# Substitutions in a minibinder against a Rap1a immunity protein domain-containing protein

The target is a Rap1a immunity protein domain-containing protein from Pseudomonadota.

Target sequence: MRFRHRIPYRNLAGLVLALSAMAAQAQQPEVYRPITAKELLAGFMEGGLATWIQDPVQRSSLSTFMATAYVLGTADSVKGQQWCPGQDVRMERFSERVMDYLADLPQARQEESAAKIVAEALGKAYPCRR

Starting binder sequence: MKELLEKHKGGRFFFLFMYRLVEFVGSSTDNDEVEALFEKLLKAVEDADTADELIEVAKKAVKDYKEKNKDKPDPIVELFEALLEAVDKRLFQ

All structures and outcomes described here are computed predictions, and none comes from an experiment.

## p.Leu16Val

With p.Leu16Val, the predicted association of the binder with the target deteriorates relative to the starting design, which serves as the template until a variant outranks it. Binder Leu16, on helix 2, lies against target Phe44, Thr64 and Met99. The variant cannot be placed reliably on the target, so its contacts are unknown. Valine is shorter and less suited to a helix, and may fail to fill this largely hydrophobic patch.

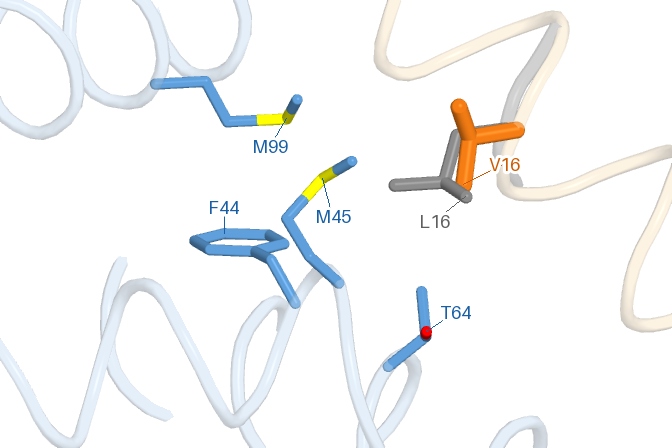
p.Leu16Val overlaid on the template pose near target Phe44, Met45, Thr64 and Met99, with the old side chain gray, the new one orange and target residues blue. Only one of the repeated predictions is pictured each time, with dashes for its possible hydrogen bonds; the text goes by what most predictions agree on, which may be fewer bonds.

## p.Arg12Ser

The effect of p.Arg12Ser is to lower predicted affinity. In the template, binder Arg12 forms salt bridges with target Glu96 and Asp100, along with a backbone hydrogen bond to Glu96. Serine cannot pair with these charges, and no dependable complex is obtained. The missing charge may contribute, although this variant alone does not show that it is required.

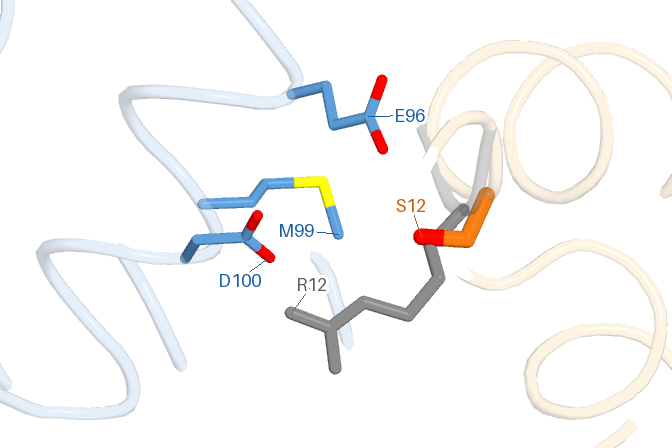
p.Arg12Ser beside target Glu96, Met99 and Asp100.

## p.Arg20Gln, p.Phe24Ala and p.Leu91Tyr

The variant carrying p.Arg20Gln, p.Phe24Ala and p.Leu91Tyr is predicted to bind worse. Binder Arg20 hydrogen-bonds to target Thr64 and the backbone of Met45, binder Phe24 covers target Gln58, Ser61 and Phe65, and binder Leu91 meets target Met91. The variant's position on the target is uncertain. Lost hydrogen bonds or lost nonpolar surface could be responsible, but the substitutions cannot be judged separately.

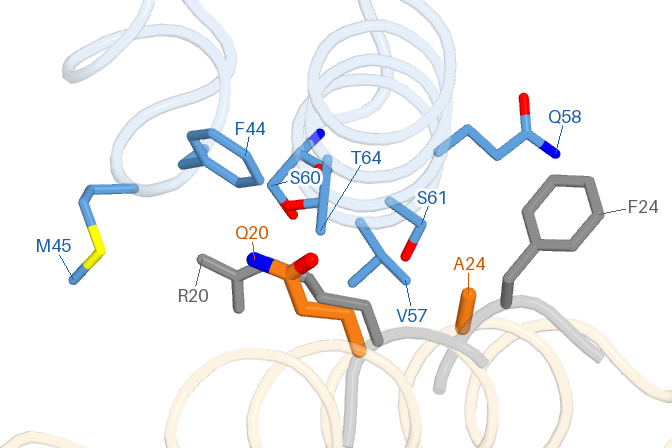
p.Arg20Gln and p.Phe24Ala overlaid on the template pose near target Met45, Gln58, Ser61 and Thr64.

## p.Phe24Gln

Adding p.Phe24Gln to the binder is expected to make binding weaker. The ring of binder Phe24, on helix 2, rests against target Gln58, Ser61 and Phe65, whereas the glutamine variant has no well-defined binding mode. A flexible, polar amide is probably a poor replacement for a flat hydrophobic face next to the target's own aromatic ring.

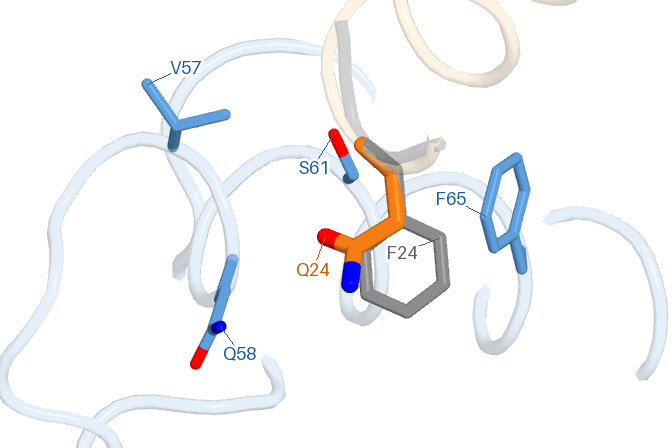
p.Phe24Gln overlaid on the template pose near target Val57, Gln58, Ser61 and Phe65.

## p.Phe13Tyr

Modelling suggests that p.Phe13Tyr leaves affinity lower than before. Binder Phe13, on helix 2, is surrounded by target Phe44, Thr68, Glu92, Ser95, Glu96 and Met99. Tyrosine adds only a hydroxyl group, yet the complex is no longer predicted with confidence. The site may lack either the room or a well-placed partner for a polar group at the ring's tip.

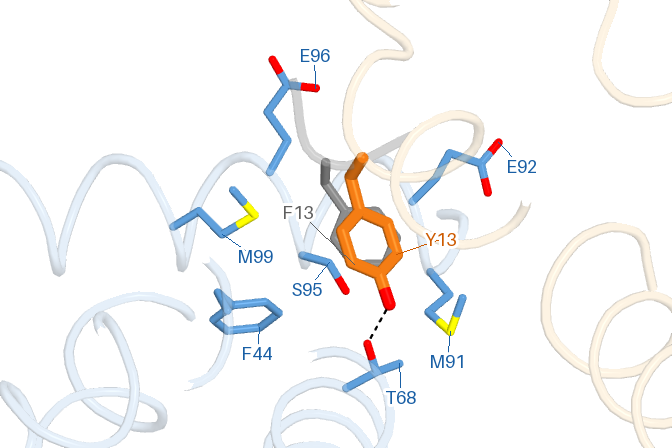
p.Phe13Tyr among target Phe44, Thr68, Met91, Glu92, Ser95, Glu96 and Met99.

## p.Asp47Glu

With p.Asp47Glu, the modelled association seems to hold. Binder position 47 is on helix 3, and neither aspartate nor glutamate makes a persistent contact with the target. A neutral result is reasonable for a substitution that preserves charge outside the interface. It is not carried forward.

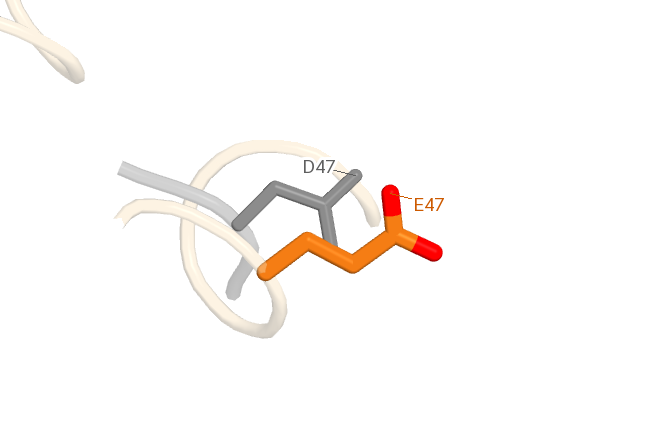
p.Asp47Glu, with no target residue near enough to be drawn.

## p.Leu21Met

The substitution p.Leu21Met keeps predicted affinity essentially unchanged. Binder Leu21, on helix 2, sits against target Phe65, which methionine only grazes. The salt bridge between binder Arg12 and target Glu96 also disappears. These losses have no evident net cost, suggesting that another nonpolar side chain is acceptable here. The template keeps leucine.

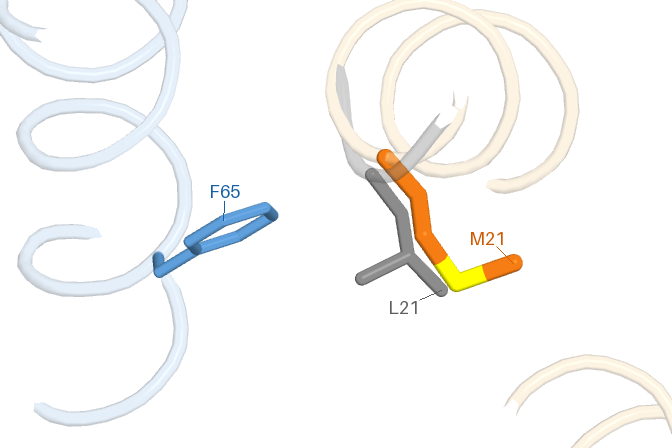
p.Leu21Met next to target Phe65.

## p.Leu21Asp

The p.Leu21Asp variant is computed to bind the target worse. It puts a short, charged side chain where binder Leu21 meets target Phe65, and no reliable arrangement of the complex emerges. Since methionine is tolerated despite little contact, the likelier problem is the cost of placing a carboxylate beside an aromatic surface, perhaps compounded by aspartate's low helix propensity.

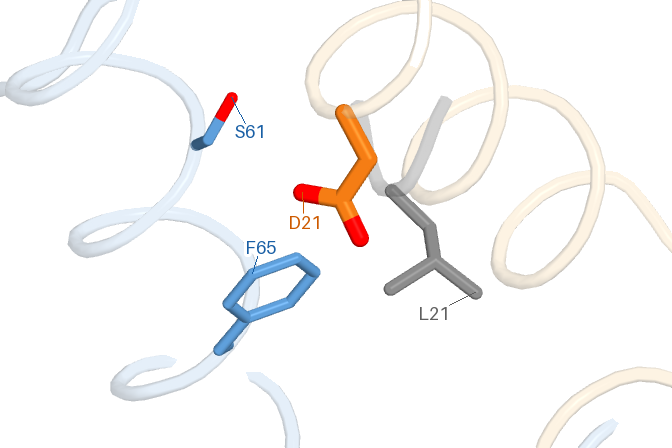
p.Leu21Asp overlaid on the template pose near target Ser61 and Phe65.

## p.Lys9Gln, p.Arg12Leu and p.Gln93Ile

Introducing p.Lys9Gln, p.Arg12Leu and p.Gln93Ile together is expected to weaken binding. Binder Lys9 and Gln93 are loop residues at the margin of the interface, the former brushing target Glu96 and the latter target Val89 and Arg90. Leucine at binder position 12 cannot form the salt bridges to target Glu96 and Asp100. Without a trustworthy structure or separate variants, the decline cannot be assigned to any one substitution.

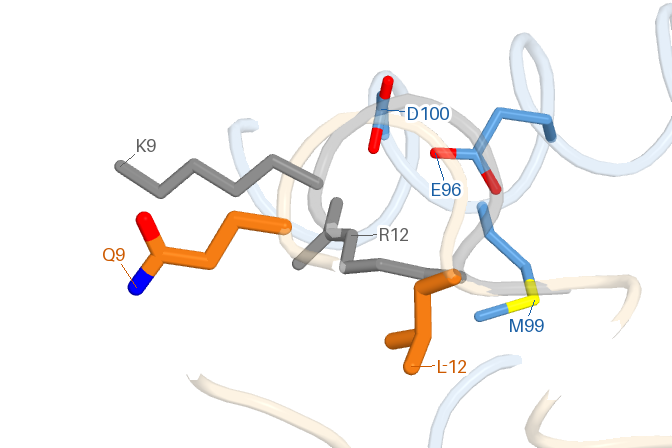
p.Arg12Leu and p.Lys9Gln overlaid on the template pose near target Glu96, Met99 and Asp100.

## p.Leu16Phe, p.Arg20Ile and p.Arg90Glu

The prediction is that p.Leu16Phe, p.Arg20Ile and p.Arg90Glu leave affinity below that of the template. The variant's placement is unresolved. Phenylalanine may crowd the space that binder Leu16 occupies against target Phe44, Thr64 and Met99, and isoleucine cannot reproduce the side-chain hydrogen bonds of binder Arg20. Binder Arg90 has no stable target contact in the template, though an effect of reversing its charge is not excluded.

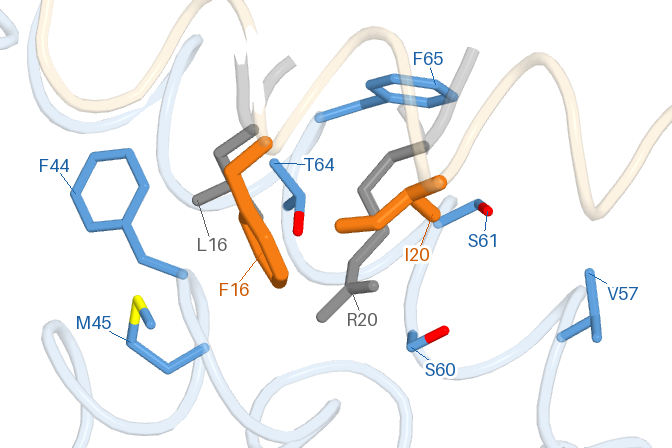
p.Arg20Ile and p.Leu16Phe overlaid on the template pose near target Phe44, Met45, Ser61, Thr64 and Phe65.

## p.Phe17Glu

With p.Phe17Glu, the computed association deteriorates. Binder Phe17 lies against target Phe65, on the same face of helix 2 as binder Leu21 and Phe24. The glutamate variant finds no convincing position on the target. As with p.Leu21Asp and p.Phe24Gln, the result suggests that the surface around target Phe65 prefers nonpolar cover.

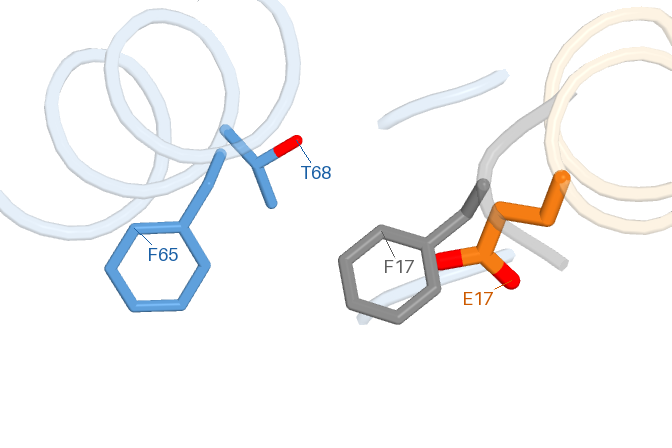
p.Phe17Glu beside target Phe65 and Thr68.

## p.Arg20Trp

The effect of p.Arg20Trp is to reduce modelled affinity. Binder Arg20 runs along target Ser60, Ser61, Thr64 and Phe65 and hydrogen-bonds to Thr64 and the Met45 backbone. The contacts of tryptophan cannot be established. Its rigid indole probably cannot follow the path of the slender arginine chain or offer the same hydrogen-bond donors.

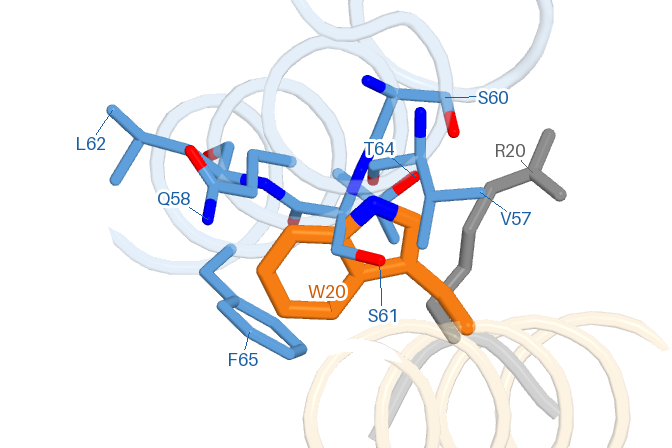
p.Arg20Trp overlaid on the template pose near target Ser60, Ser61, Thr64 and Phe65.

## p.Arg12Gly

The p.Arg12Gly variant is predicted to bind about as well as the template. The salt bridges to target Glu96 and Asp100 vanish, and glycine only skims target Ser95, Glu96 and Met99. The binder shifts, so that its Phe13 leaves target Glu92 and Glu96, reaches Val71 and Val98, and exchanges its backbone hydrogen bond with Glu96 for one with Ser95.

The arginine is therefore dispensable in at least one arrangement. Repacking may compensate for its loss, although the contacts do not explain why serine fails to allow the same. The template retains Arg12.

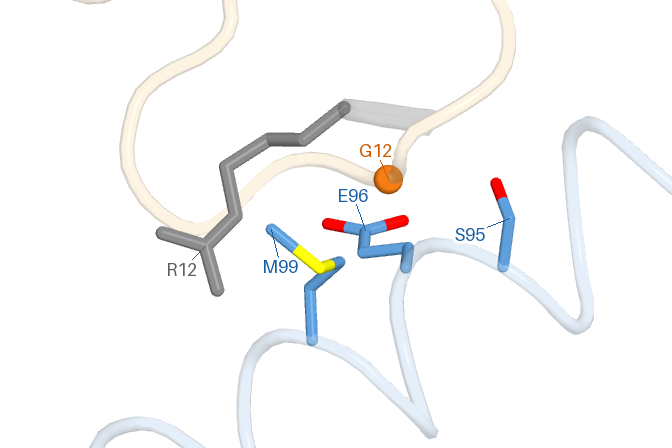
p.Arg12Gly near target Ser95, Glu96 and Met99, with the template overlaid on the variant's pose.

## p.Phe92Leu

Adding p.Phe92Leu is expected to make binding much tighter. Binder Phe92, on helix 5, contacts target Glu92. Leucine keeps that contact and also lies against target loop residue Arg90, with which it makes a backbone hydrogen bond. Elsewhere, binder Phe14 reaches target Glu92, binder Asp52 forms a salt bridge with target Arg90, and the backbones of binder Leu91 and target Met91 become hydrogen-bonded.

The smaller side chain plausibly lets this end of the binder settle closer, which would account for gains beyond the substituted residue. This variant becomes the template.

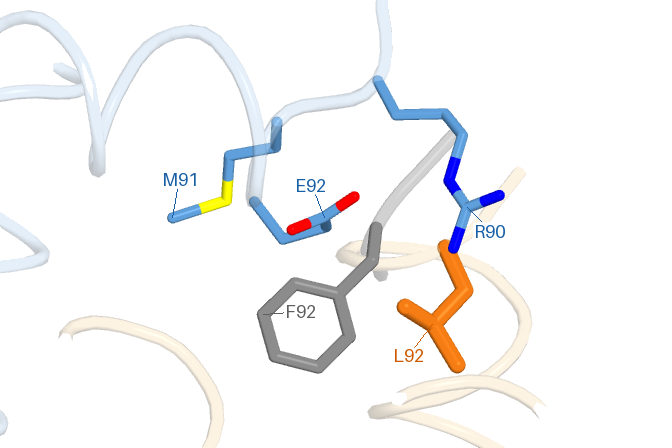
p.Phe92Leu beside target Arg90, Met91 and Glu92.

## p.Phe13Met

Modelling suggests that p.Phe13Met leaves affinity far lower than that of the new template. Methionine still lies against target Phe44, Ser95 and Met99 and reaches Val71 and Met91, but gives up the ring's packing with Thr68, Glu92 and Glu96. Although binder Arg12 gains contact with target Glu96, backbone hydrogen bonds are lost between binder Gly10 and target Arg93, and between binder Leu91 and target Met91 and Glu92. The phenyl ring may thus help to hold neighbouring parts of the interface in register.

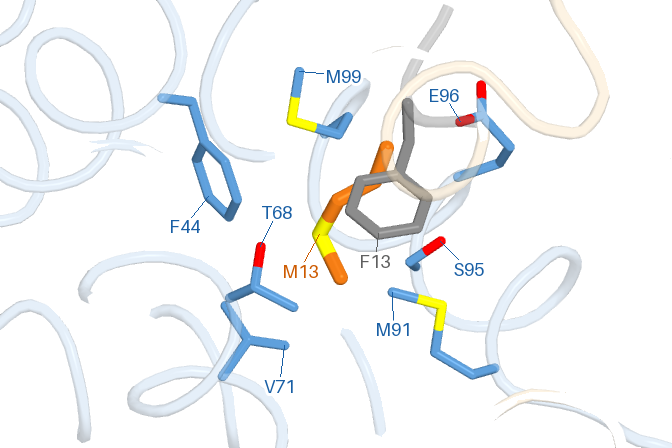
p.Phe13Met among target Phe44, Thr68, Val71, Met91, Ser95, Glu96 and Met99.

## p.Leu91Phe

With p.Leu91Phe, the predicted association improves. Like leucine, binder Phe91 on helix 5 rests against target Met91 and makes main-chain hydrogen bonds with target Met91 and Glu92. The new contact is elsewhere, between binder Phe13 and target Met91. The larger ring may help to enclose the methionine, a side chain that often interacts favorably with aromatic groups. The substitution joins p.Phe92Leu in the template.

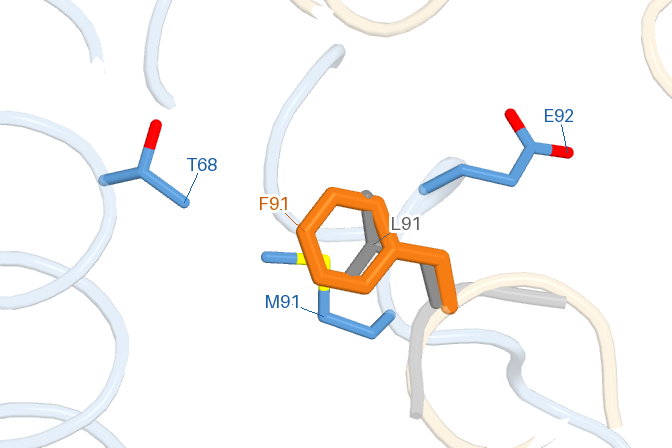
p.Leu91Phe near target Thr68, Met91 and Glu92, with the preceding template overlaid on the variant's pose.

## p.Phe13Trp, p.Glu46Lys and p.Arg90Gln

Together, p.Phe13Trp, p.Glu46Lys and p.Arg90Gln lower predicted affinity sharply. Binder Trp13 keeps most of the phenylalanine contacts and adds a hydrogen bond to target Thr68, but loses packing with Glu96. The main-chain bond between binder Phe91 and target Met91 is also lost. Before and after, binder position 46 has no lasting target contact and position 90 only brushes target Met91. Crowding by the indole is a plausible cause, but the accompanying charge changes prevent a firm assignment.

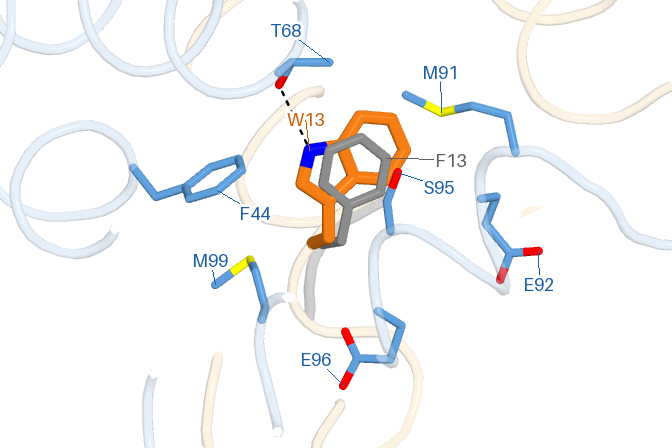
p.Phe13Trp among target Phe44, Thr68, Met91, Glu92, Ser95, Glu96 and Met99.

## p.Gly11His, p.Ser28Phe and p.Ala51Pro

The variant combining p.Gly11His, p.Ser28Phe and p.Ala51Pro is predicted to bind better. Binder loop residue Gly11 makes only glancing contact with target Arg93 and Glu96, whereas histidine hydrogen-bonds to target Glu92 and Arg93. Binder Pro51 on helix 4 meets target Glu92, and binder Phe28 on helix 2 grazes target Gln58, where neither original residue has a persistent contact.

Packing is lost between binder Phe13 and target Glu96, and between binder Leu92 and target Arg90. The additions around target Glu92 may outweigh these losses, but no substitution can be credited alone. All three enter the template.

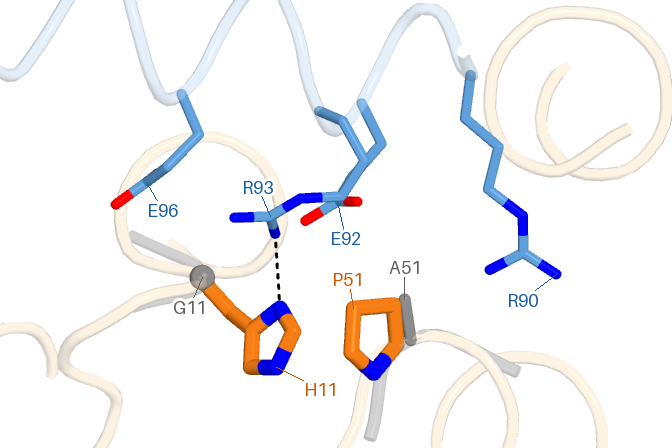
p.Gly11His and p.Ala51Pro near target Arg90, Glu92, Arg93 and Glu96.

## p.Phe13Asn

Adding p.Phe13Asn is expected to make binding much weaker. Asparagine hydrogen-bonds to target Ser95 and stays against Met99, but abandons Phe44, Thr68, Met91 and Glu92. Binder Leu16 also parts from target Met99. New contacts of binder Phe91 with target Thr68, and of binder Leu92 with target Arg90, apparently cannot offset an underfilled hydrophobic site. The template keeps Phe13.

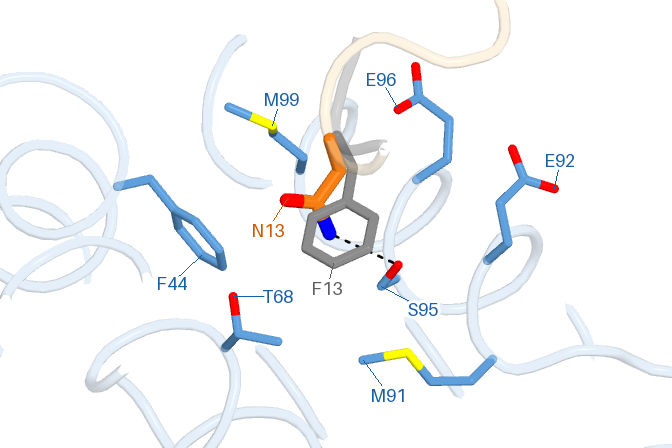
p.Phe13Asn among target Phe44, Thr68, Met91, Glu92, Ser95, Glu96 and Met99.

## Final design and target preferences

The best design carries p.Gly11His, p.Ser28Phe, p.Ala51Pro, p.Leu91Phe and p.Phe92Leu. Its interface is modelled with confidence, and it is predicted to bind far better than the starting design.

Final binder sequence: MKELLEKHKGHRFFFLFMYRLVEFVGSFTDNDEVEALFEKLLKAVEDADTPDELIEVAKKAVKDYKEKNKDKPDPIVELFEALLEAVDKRFLQ

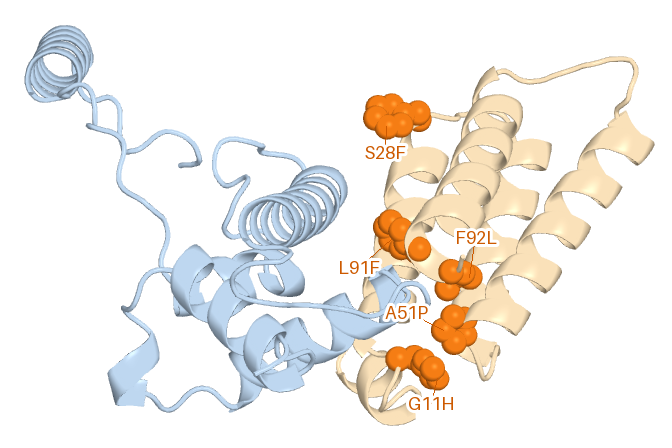
The final complex, with the target pale blue, the binder pale orange and side chains that differ from the start shown as orange spheres.

The predictions favor an interface built on binder helix 2, with phenylalanine at position 13 filling the site lined by target Phe44, Thr68, Met91, Ser95 and Met99. Tyrosine, methionine and asparagine each fare worse there, as does a combination containing tryptophan. Further along the binder, leucine is preferred to valine at 16, and arginine to tryptophan at 20, where it bonds to target Met45 and Thr64. Binder positions 17, 21 and 24 favor nonpolar side chains around target Phe65: phenylalanine at 17 and 24, and leucine or methionine at 21.

On binder helix 5, the predictions favor phenylalanine at 91 and the smaller leucine at 92, accompanied by backbone hydrogen bonds along target Arg90 to Glu92 and a salt bridge from binder Asp52 to target Arg90. Binder His11, Phe28 and Pro51 are supported only as a set. Binder Arg12 complements target Glu96 and Asp100, although glycine, unlike serine, does about as well in a shifted pose. The main changes to avoid are acidic or polar replacements in the nonpolar cover of target Phe65, and departures from the size and shape of binder Phe13, Leu16 and Arg20.